SpoIIID is a DNA-binding protein that regulates transcription during bacterial spore formation. The site considered here spans two largely helical stretches of its chain, both rich in arginine and lysine.

Target sequence: MHDYIKERTLRIGRHIVETKKTVRTIAKEFGVSKSTVHKDLTERLPEINPELANQVKEVLEYHKAIRHLRGGEATRKKYKVNPKSEDTAKPVG

The starting design is a 75-residue minibinder with two helices: PPFTLDDEDREDLAYGRYNISFLQEILAKRLAKAGPGDAIIITIRRDLAYFQDYLAKYKKDIIENYLIDLKEAQQ

Folding the sequences together gives this model.
Amino acid sequence: MHDYIKERTLRIGRHIVETKKTVRTIAKEFGVSKSTVHKDLTERLPEINPELANQVKEVLEYHKAIRHLRGGEATRKKYKVNPKSEDTAKPVG
Amino acid sequence: PPFTLDDEDREDLAYGRYNISFLQEILAKRLAKAGPGDAIIITIRRDLAYFQDYLAKYKKDIIENYLIDLKEAQQ
Repeated sequence: MHDYIKERTLRIGRHIVETKKTVRTIAKEFGVSKSTVHKDLTERLPEINPELANQVKEVLEYHKAIRHLRGGEATRKKYKVNPKSEDTAKPVG
Repeated sequence: PPFTLDDEDREDLAYGRYNISFLQEILAKRLAKAGPGDAIIITIRRDLAYFQDYLAKYKKDIIENYLIDLKEAQQ
């Protein structure tokens, strides 16, 4: 494995664990594609630092779970309750 | 590489679109019934602006990422 790829993989892995940012956001910050970030984190990182790879895996599963929960459900509930919803009128998301 | 949307992109775009469509519908119904200065109208408009901005930024990010994919494939 090329040395700069190994170093990039470790930096991306530590960054995502520290910040909990999405792969899309990380890709933008590091100037690489989402495909490259996914390859670094899921294929390369386990060979370099298995413990960090396990921590990254937890973050990726967290992101999947959040996407599944976000749908339209919260917004529908916010505006279907009662007229007093104006007291709880905060941005959804 | 061909342009494709992955599951993450499809889900995130759907999140934005569903909320915009729902809020637009609710806004129309409330405007037909509400008096001037209804606080719920203000809140609906704020939420709508949030999702419209989210969707616009997300579409831009998708295009920018595809351009990076193309550049990486040429290397």

Every structure here is computed, and each effect reflects a model's assessment of the interface rather than a measurement. Each candidate adds mutations to the best binder so far, called the baseline.

## Candidate 1: Arg46→Ala + Asp47→Ile

In the binder's second helix, Asp47 forms a salt bridge with target Lys78 and a hydrogen bond to target Tyr79, while Arg46 has no consistent partner.

Given these mutations, predicted binding drops sharply, and the binder cannot be placed reliably. Isoleucine can make neither of aspartate's polar contacts, a plausible cause, though losing Arg46 may contribute. The starting design remains the baseline.

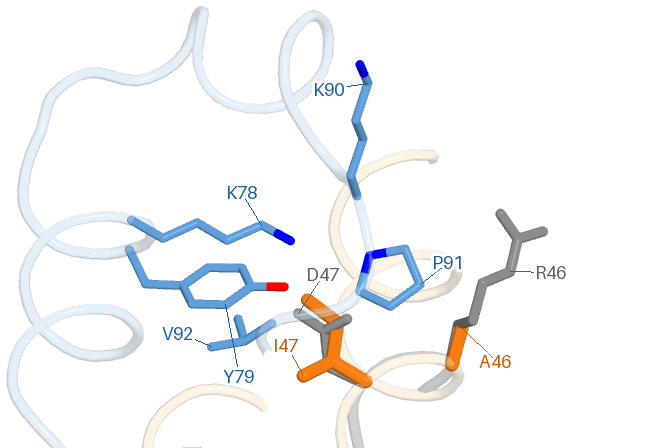
Asp47→Ile and Arg46→Ala overlaid on the earlier pose, with old side chains gray, new ones orange and target residues, including Lys78 and Tyr79, blue. Dashes in these pictures mark polar contacts in a single prediction; the text goes by what most predictions agree on, which may be fewer bonds.

## Candidate 2: Tyr15→Trp + Tyr50→Ile

Tyr15, in the binder's first helix, lies against target Arg70 and Gly71. Tyr50, in the second, makes no lasting contact.

The pair is predicted to weaken binding and is dropped. No dependable pose emerges. Tryptophan may be too bulky for the spot that tyrosine fills, but its effect cannot be separated from that of Ile50.

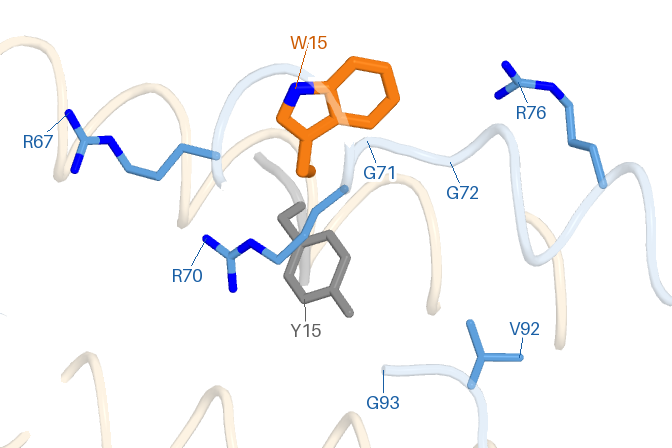
Tyr15→Trp overlaid on the earlier pose, near target Arg70 and Gly71.

## Candidate 3: Thr43→Ser + Tyr50→Trp

Both positions lie in the binder's second helix. Thr43 only grazes target Lys78 and Tyr79, and Tyr50 has no regular partner.

In the modelled complex, this is an affinity-enhancing change, and it becomes the baseline. Ser43 nestles against target Tyr79, hydrogen bonding through both backbone and side chain, while binder Phe22 reaches target Val81. The smaller serine may allow a closer approach. Trp50 gains no lasting contact, though it could act indirectly.

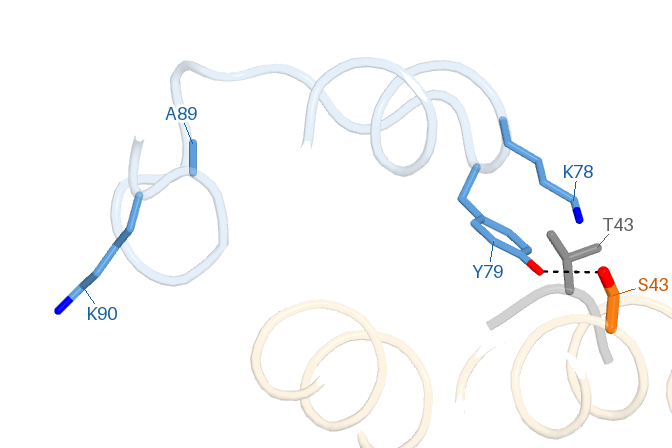
Thr43→Ser beside target Lys78 and Tyr79.

## Candidate 4: Glu8→Gln + Ile68→Leu

Early in the first helix, Glu8 pairs with target Lys34 and leans on target Arg67. Late in the second, Ile68 rests on target Val32 and Ser33.

The combination likely disfavors complex formation strongly, so the baseline stands. The binder's placement becomes uncertain. Neutralizing Glu8 probably costs attraction to a basic patch, and leucine's different branching may also fit less well.

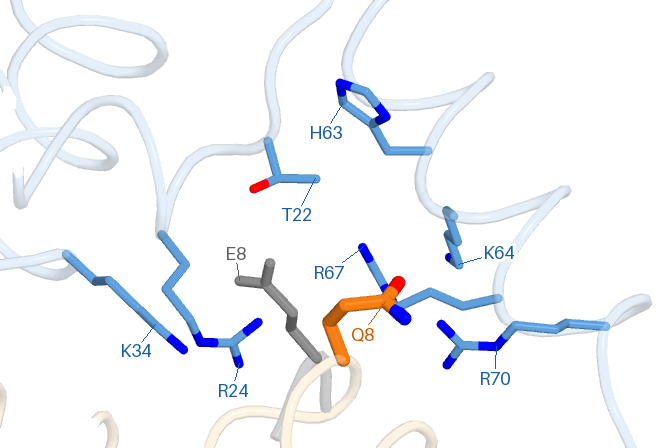
Glu8→Gln overlaid on the earlier pose, near target Lys34 and Arg67.

## Candidate 5: Tyr15→Gln + Glu25→Asp

Binder Tyr15 covers target Arg70 and Gly71, whereas Glu25, further along the first helix, has no stable contact.

Adding these mutations should make binding much weaker, and neither is kept. There is no trustworthy pose to inspect, but glutamine lacks the flat ring that can lie over a glycine. Aspartate, a poorer helix former than glutamate, could add to the cost.

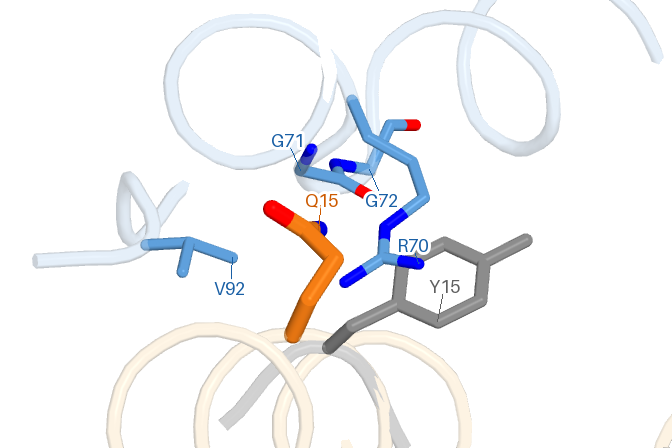
Tyr15→Gln overlaid on the earlier pose, near target Arg70 and Gly71.

## Candidate 6: Asp6→Lys + Lys29→Leu

Asp6, in the loop before the binder's first helix, makes a salt bridge with target Lys34. Lys29, within that helix, has no regular partner.

With this pair, computed binding falls steeply, and the baseline is unchanged. The model settles on no clear arrangement. The charge reversal is the likelier culprit, since it would set one lysine against another.

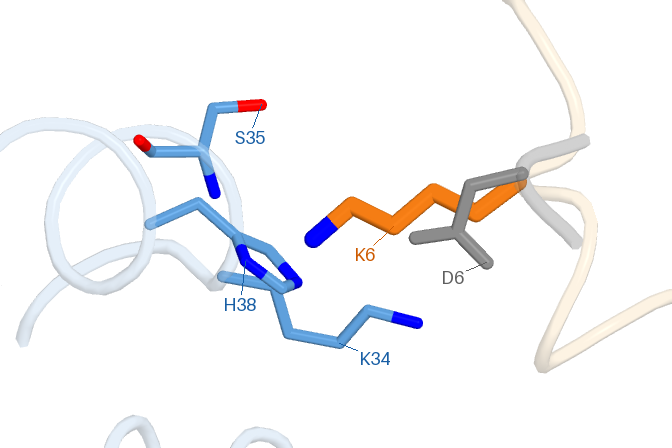
Asp6→Lys overlaid on the earlier pose, near target Lys34, Ser35 and His38.

## Candidate 7: Ser43→His + Tyr58→Ile

Along the second helix, Ser43 touches and hydrogen bonds to target Tyr79, and Tyr58 does the same with target Arg24.

Together these mutations greatly improve predicted binding and are carried forward. His43 retains the backbone hydrogen bond, while Ile58 keeps only the packing. Binder Asp61 now also lies against target Arg24, and binder Glu11 gains a backbone hydrogen bond to target Arg70. A compact isoleucine may let neighbors settle around Arg24, but neither mutation is tested alone.

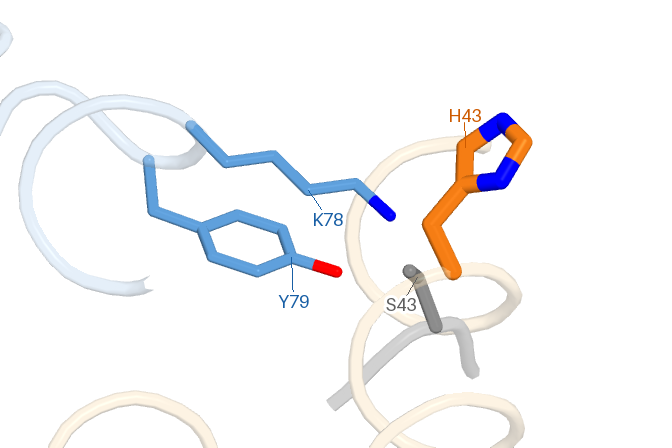
Ser43→His beside target Lys78 and Tyr79.

## Candidate 8: Glu8→Asp + Asp9→Glu

In the baseline, both first-helix acids form salt bridges with target Arg24 and Lys34, and Glu8 also touches target Arg67.

The swap is computed to be a strongly affinity-reducing change and is discarded. Asp8 pairs only with target Arg67 and Glu9 only with target Lys34. Other salt bridges appear, but binder Glu11 loses its bridge to Arg67, and binder Ile58 leaves Arg24. With net charge unchanged, the reach of each side chain seems to matter.

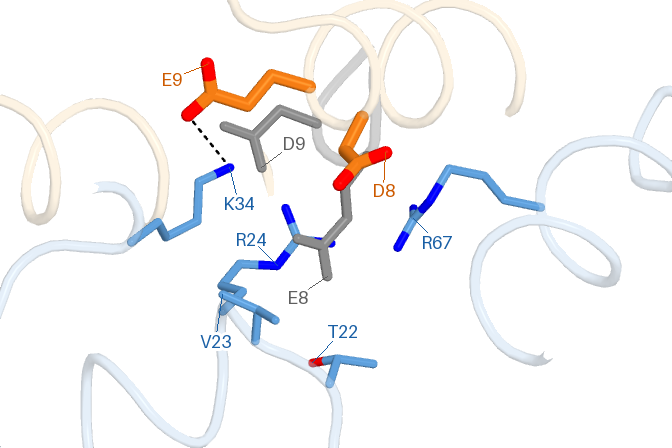
Glu8→Asp and Asp9→Glu among target Arg24, Lys34 and Arg67.

## Candidate 9: Asp9→Trp + Glu11→Gln

Binder Asp9 bridges target Arg24 and Lys34. Nearby Glu11 pairs with target Arg67 and makes a backbone hydrogen bond to target Arg70.

These mutations likely disfavor complex formation by a wide margin, and the baseline holds. The pose shifts, leaving Trp9 against Lys34 and Gln11 hydrogen bonded to Arg67. Neutral contacts appear to be poor substitutes for these salt bridges.

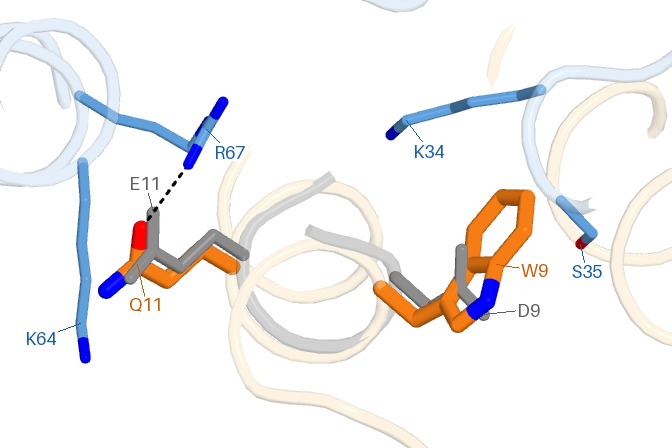
Asp9→Trp and Glu11→Gln near target Lys34 and Arg67, with the old binder overlaid on the new pose.

## Candidate 10: Asp6→Gln + Tyr18→Leu

The binder's loop residue Asp6 pairs with target Lys34. In the first helix, Tyr18 rests on target Gly72 and hydrogen bonds to target Arg76.

Adding the pair should make binding weaker, so it is set aside. Gln6 hydrogen bonds to target Lys34 and Ser35, Leu18 meets target Gly71, and binder Glu8 loses its hold on target Arg24. The new hydrogen bonds may not repay the lost salt bridges.

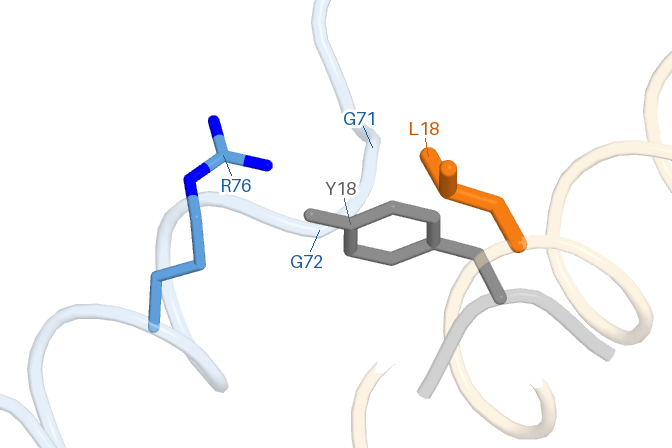
Tyr18→Leu beside target Gly71, Gly72 and Arg76.

## Candidate 11: Asp7→Pro + Glu11→Gly

Asp7, at the start of the first helix, only brushes target Arg67. Glu11 engages both target Arg67 and Arg70.

Given these mutations, predicted binding stays about level, and the baseline is retained. Pro7 remains peripheral, and Gly11 has no persistent contact. The salt bridge at position 11 may be dispensable, or proline, often comfortable at a helix start, may compensate. The contacts do not settle this.

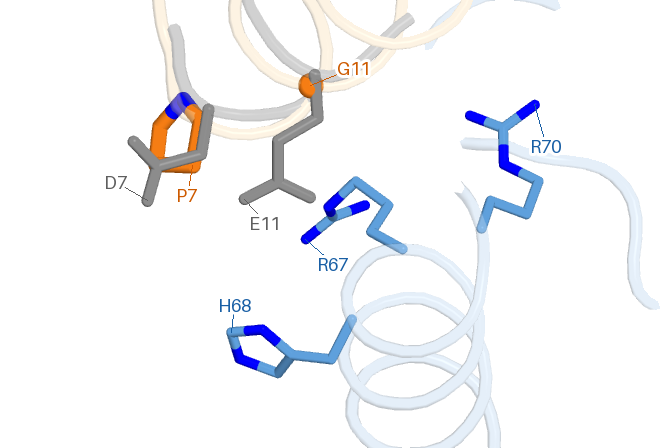
Asp7→Pro and Glu11→Gly near target Arg67, His68 and Arg70.

## Candidate 12: Glu8→Tyr + Tyr54→Ile

Binder Glu8 pairs with target Arg24 and Lys34 and touches target Arg67. Tyr54, in the second helix, just skims target Arg70.

This combination severely weakens modelled binding and is not kept. The binder's position becomes doubtful, plausibly because a bulky neutral ring cannot replace an acid among positive charges. Ile54 may share the blame.

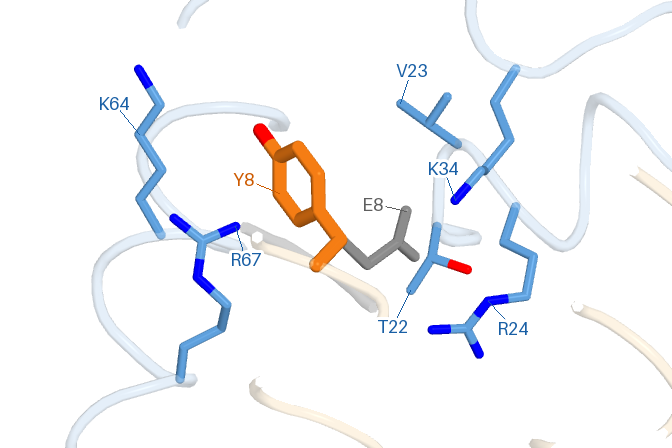
Glu8→Tyr among target Arg24, Lys34 and Arg67.

## Candidate 13: Tyr15→Glu + Phe22→Gln

Both rings project from the binder's first helix, Tyr15 onto target Arg70 and Gly71, and Phe22 onto target Thr75, Arg76 and Val81.

The variant is predicted to reduce affinity greatly, leaving the baseline in place. No convincing pose is found. Lost aromatic packing is a reasonable explanation, and an extra acid near an arginine apparently cannot offset it.

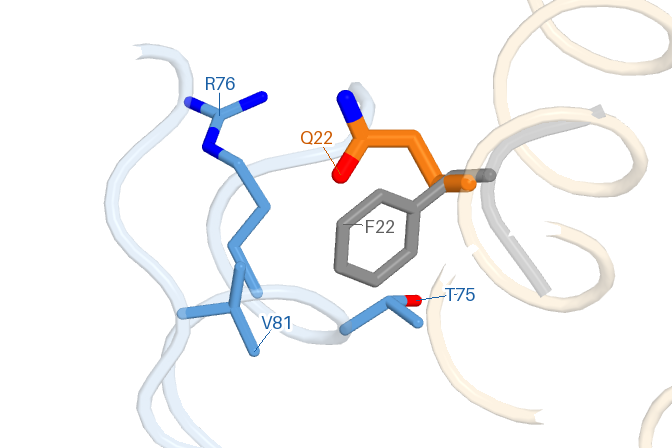
Phe22→Gln overlaid on the earlier pose, near target Thr75, Arg76 and Val81.

## Candidate 14: Glu11→Asp + Asp69→Lys

Binder Glu11 has a salt bridge to target Arg67 and a backbone hydrogen bond to target Arg70. Asp69, late in the second helix, touches target Ser33.

The pair likely favors complex formation and becomes the baseline. Both new residues preserve those contacts. Binder Asn65 gains packing against target Ser33, while binder Glu8 gives up its salt bridge to target Arg24. These small shifts do not clearly explain the gain.

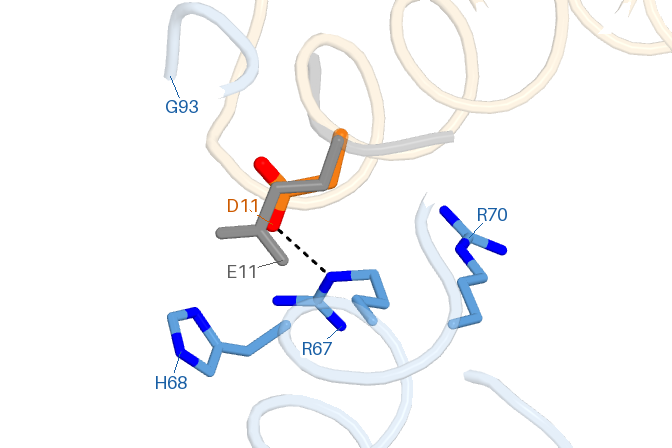
Glu11→Asp beside target Arg67, His68 and Arg70.

## Candidate 15: Ala14→Trp + Lys29→Asn

Neither of these first-helix residues consistently touches the target.

Adding the mutations should make binding little different, and they are not carried forward. Trp14 reaches target Gly71, while Asn29 stays unengaged. Extra contact at this edge of the interface seems to offer little.

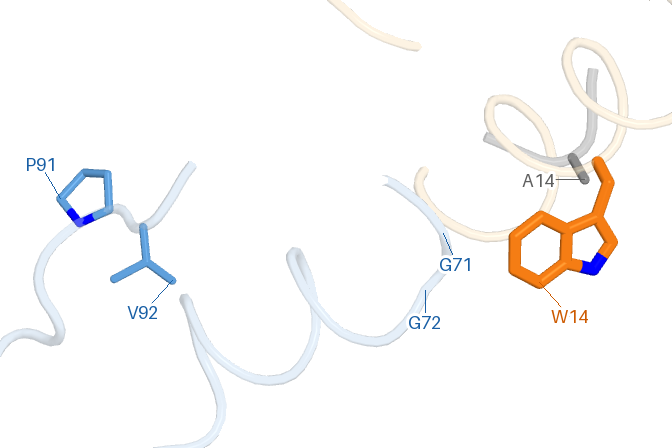
Ala14→Trp near target Gly71 and Gly72.

## Candidate 16: Asp12→Gln + Phe22→Ser

In the first helix, Asp12 bridges target Arg24 and Arg70, linking both stretches of the site. Phe22 sits against target Thr75, Arg76 and Val81.

With both replaced, expected binding drops heavily, so the baseline stays. Gln12 touches and hydrogen bonds to Arg24, and Ser22 hydrogen bonds to Arg76. Salt bridges and aromatic packing disappear together, and either loss could dominate.

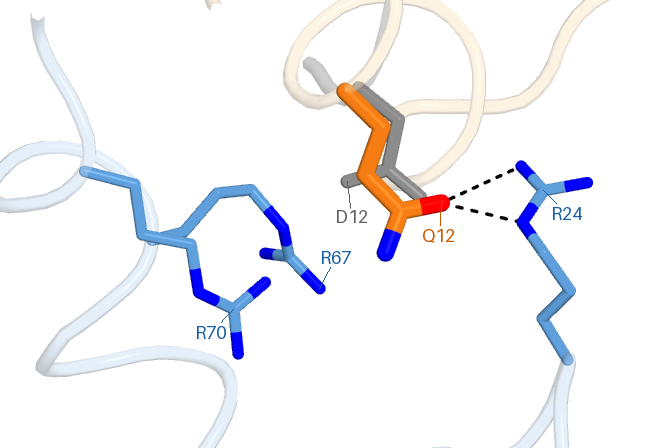
Asp12→Gln among target Arg24, Arg67 and Arg70.

## Candidate 17: Asn65→Asp + Ile68→Met

In the second helix, Asn65 lies against target Ser33 and Lys34, hydrogen bonding to the latter's backbone. Ile68 contacts target Val32 and Ser33.

The pair has essentially no effect on predicted binding, and the baseline is kept. Asp65 reproduces asparagine's contacts, and Met68 extends isoleucine's to target Gly31. This patch seems to tolerate substitutions that preserve its interactions.

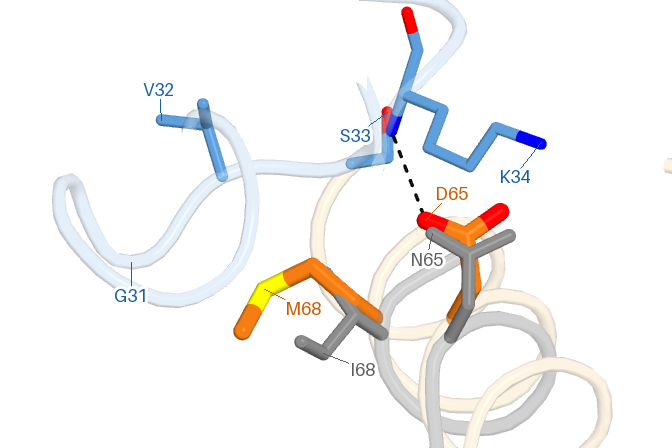
Asn65→Asp and Ile68→Met against target Gly31, Val32, Ser33 and Lys34.

## Candidate 18: Tyr18→Phe + Ile58→Glu

In this baseline, binder Tyr18 has no lasting target contact, while Ile58 rests on target Arg24.

In the computed complex, this is a strongly affinity-reducing change, and it is rejected. Phe18 remains unengaged. Glu58 forms a salt bridge with Arg24, but binder Glu8 loses a hydrogen bond to that arginine's backbone, and binder Asp61 loses packing against target Lys28. Position 58 may serve better as a nonpolar support, although an effect of Phe18 cannot be excluded.

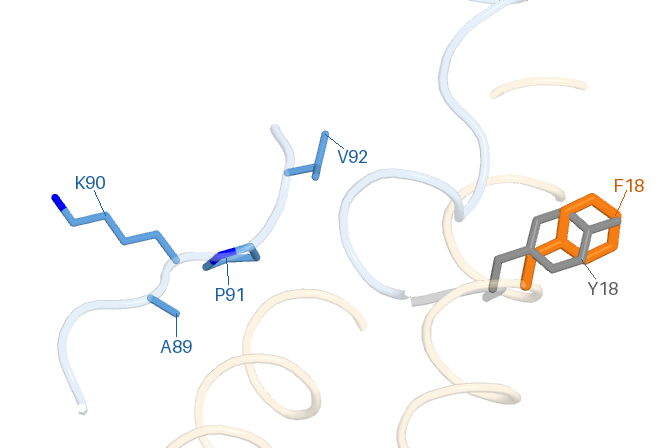
Tyr18→Phe with target Ala89, Lys90, Pro91 and Val92.

## What SpoIIID wants from a binder

The best design overall is candidate 14: PPFTLDDEDRDDLAYGRYNISFLQEILAKRLAKAGPGDAIIIHIRRDLAWFQDYLAKIKKDIIENYLIKLKEAQQ

It differs from the start by Glu11→Asp + Thr43→His + Tyr50→Trp + Tyr58→Ile + Asp69→Lys. Its interface is modelled with confidence, and its predicted binding is far better than the starting design's.

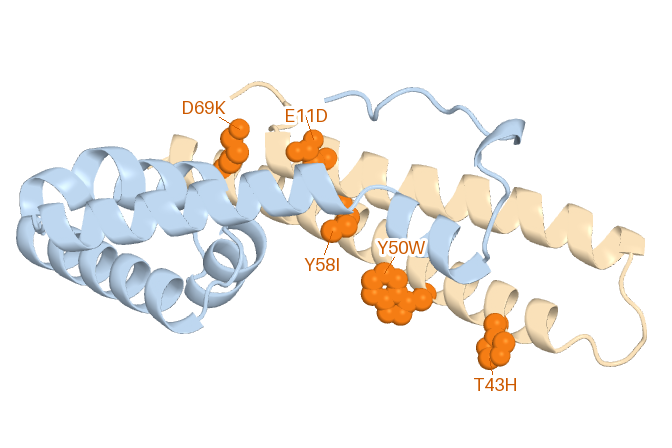
The final complex, with the target pale blue, the binder pale orange and side chains that differ from the start as orange spheres.

The predictions favor an acidic cluster of binder Asp6, Glu8, Asp9 and Asp12 facing target Arg24, Lys34, Arg67 and Arg70. Length appears to matter alongside charge at positions 8 and 9. Position 11 is more forgiving: the best design has aspartate, but a variant with glycine holds level.

They also favor binder Tyr15 over target Arg70 and Gly71, and binder Phe22 against target Thr75, Arg76 and Val81. Target Tyr79 is surrounded by binder Leu23, Ile26, Ile40, His43 and Ile44, with binder Asp47 bonding to both it and target Lys78. Further along the binder, a compact nonpolar residue at 58 seems to suit target Arg24, while a hydrogen bonding residue at 65, isoleucine or methionine at 68, and Glu72 meet the patch around target Ser33.

Because the mutations come in pairs, these individual preferences remain inferences. Taken together, the predictions argue against neutralizing, reversing or swapping the core acids, replacing the rings at 15 and 22, making position 47 nonpolar, or adding an acid simply because an arginine is nearby.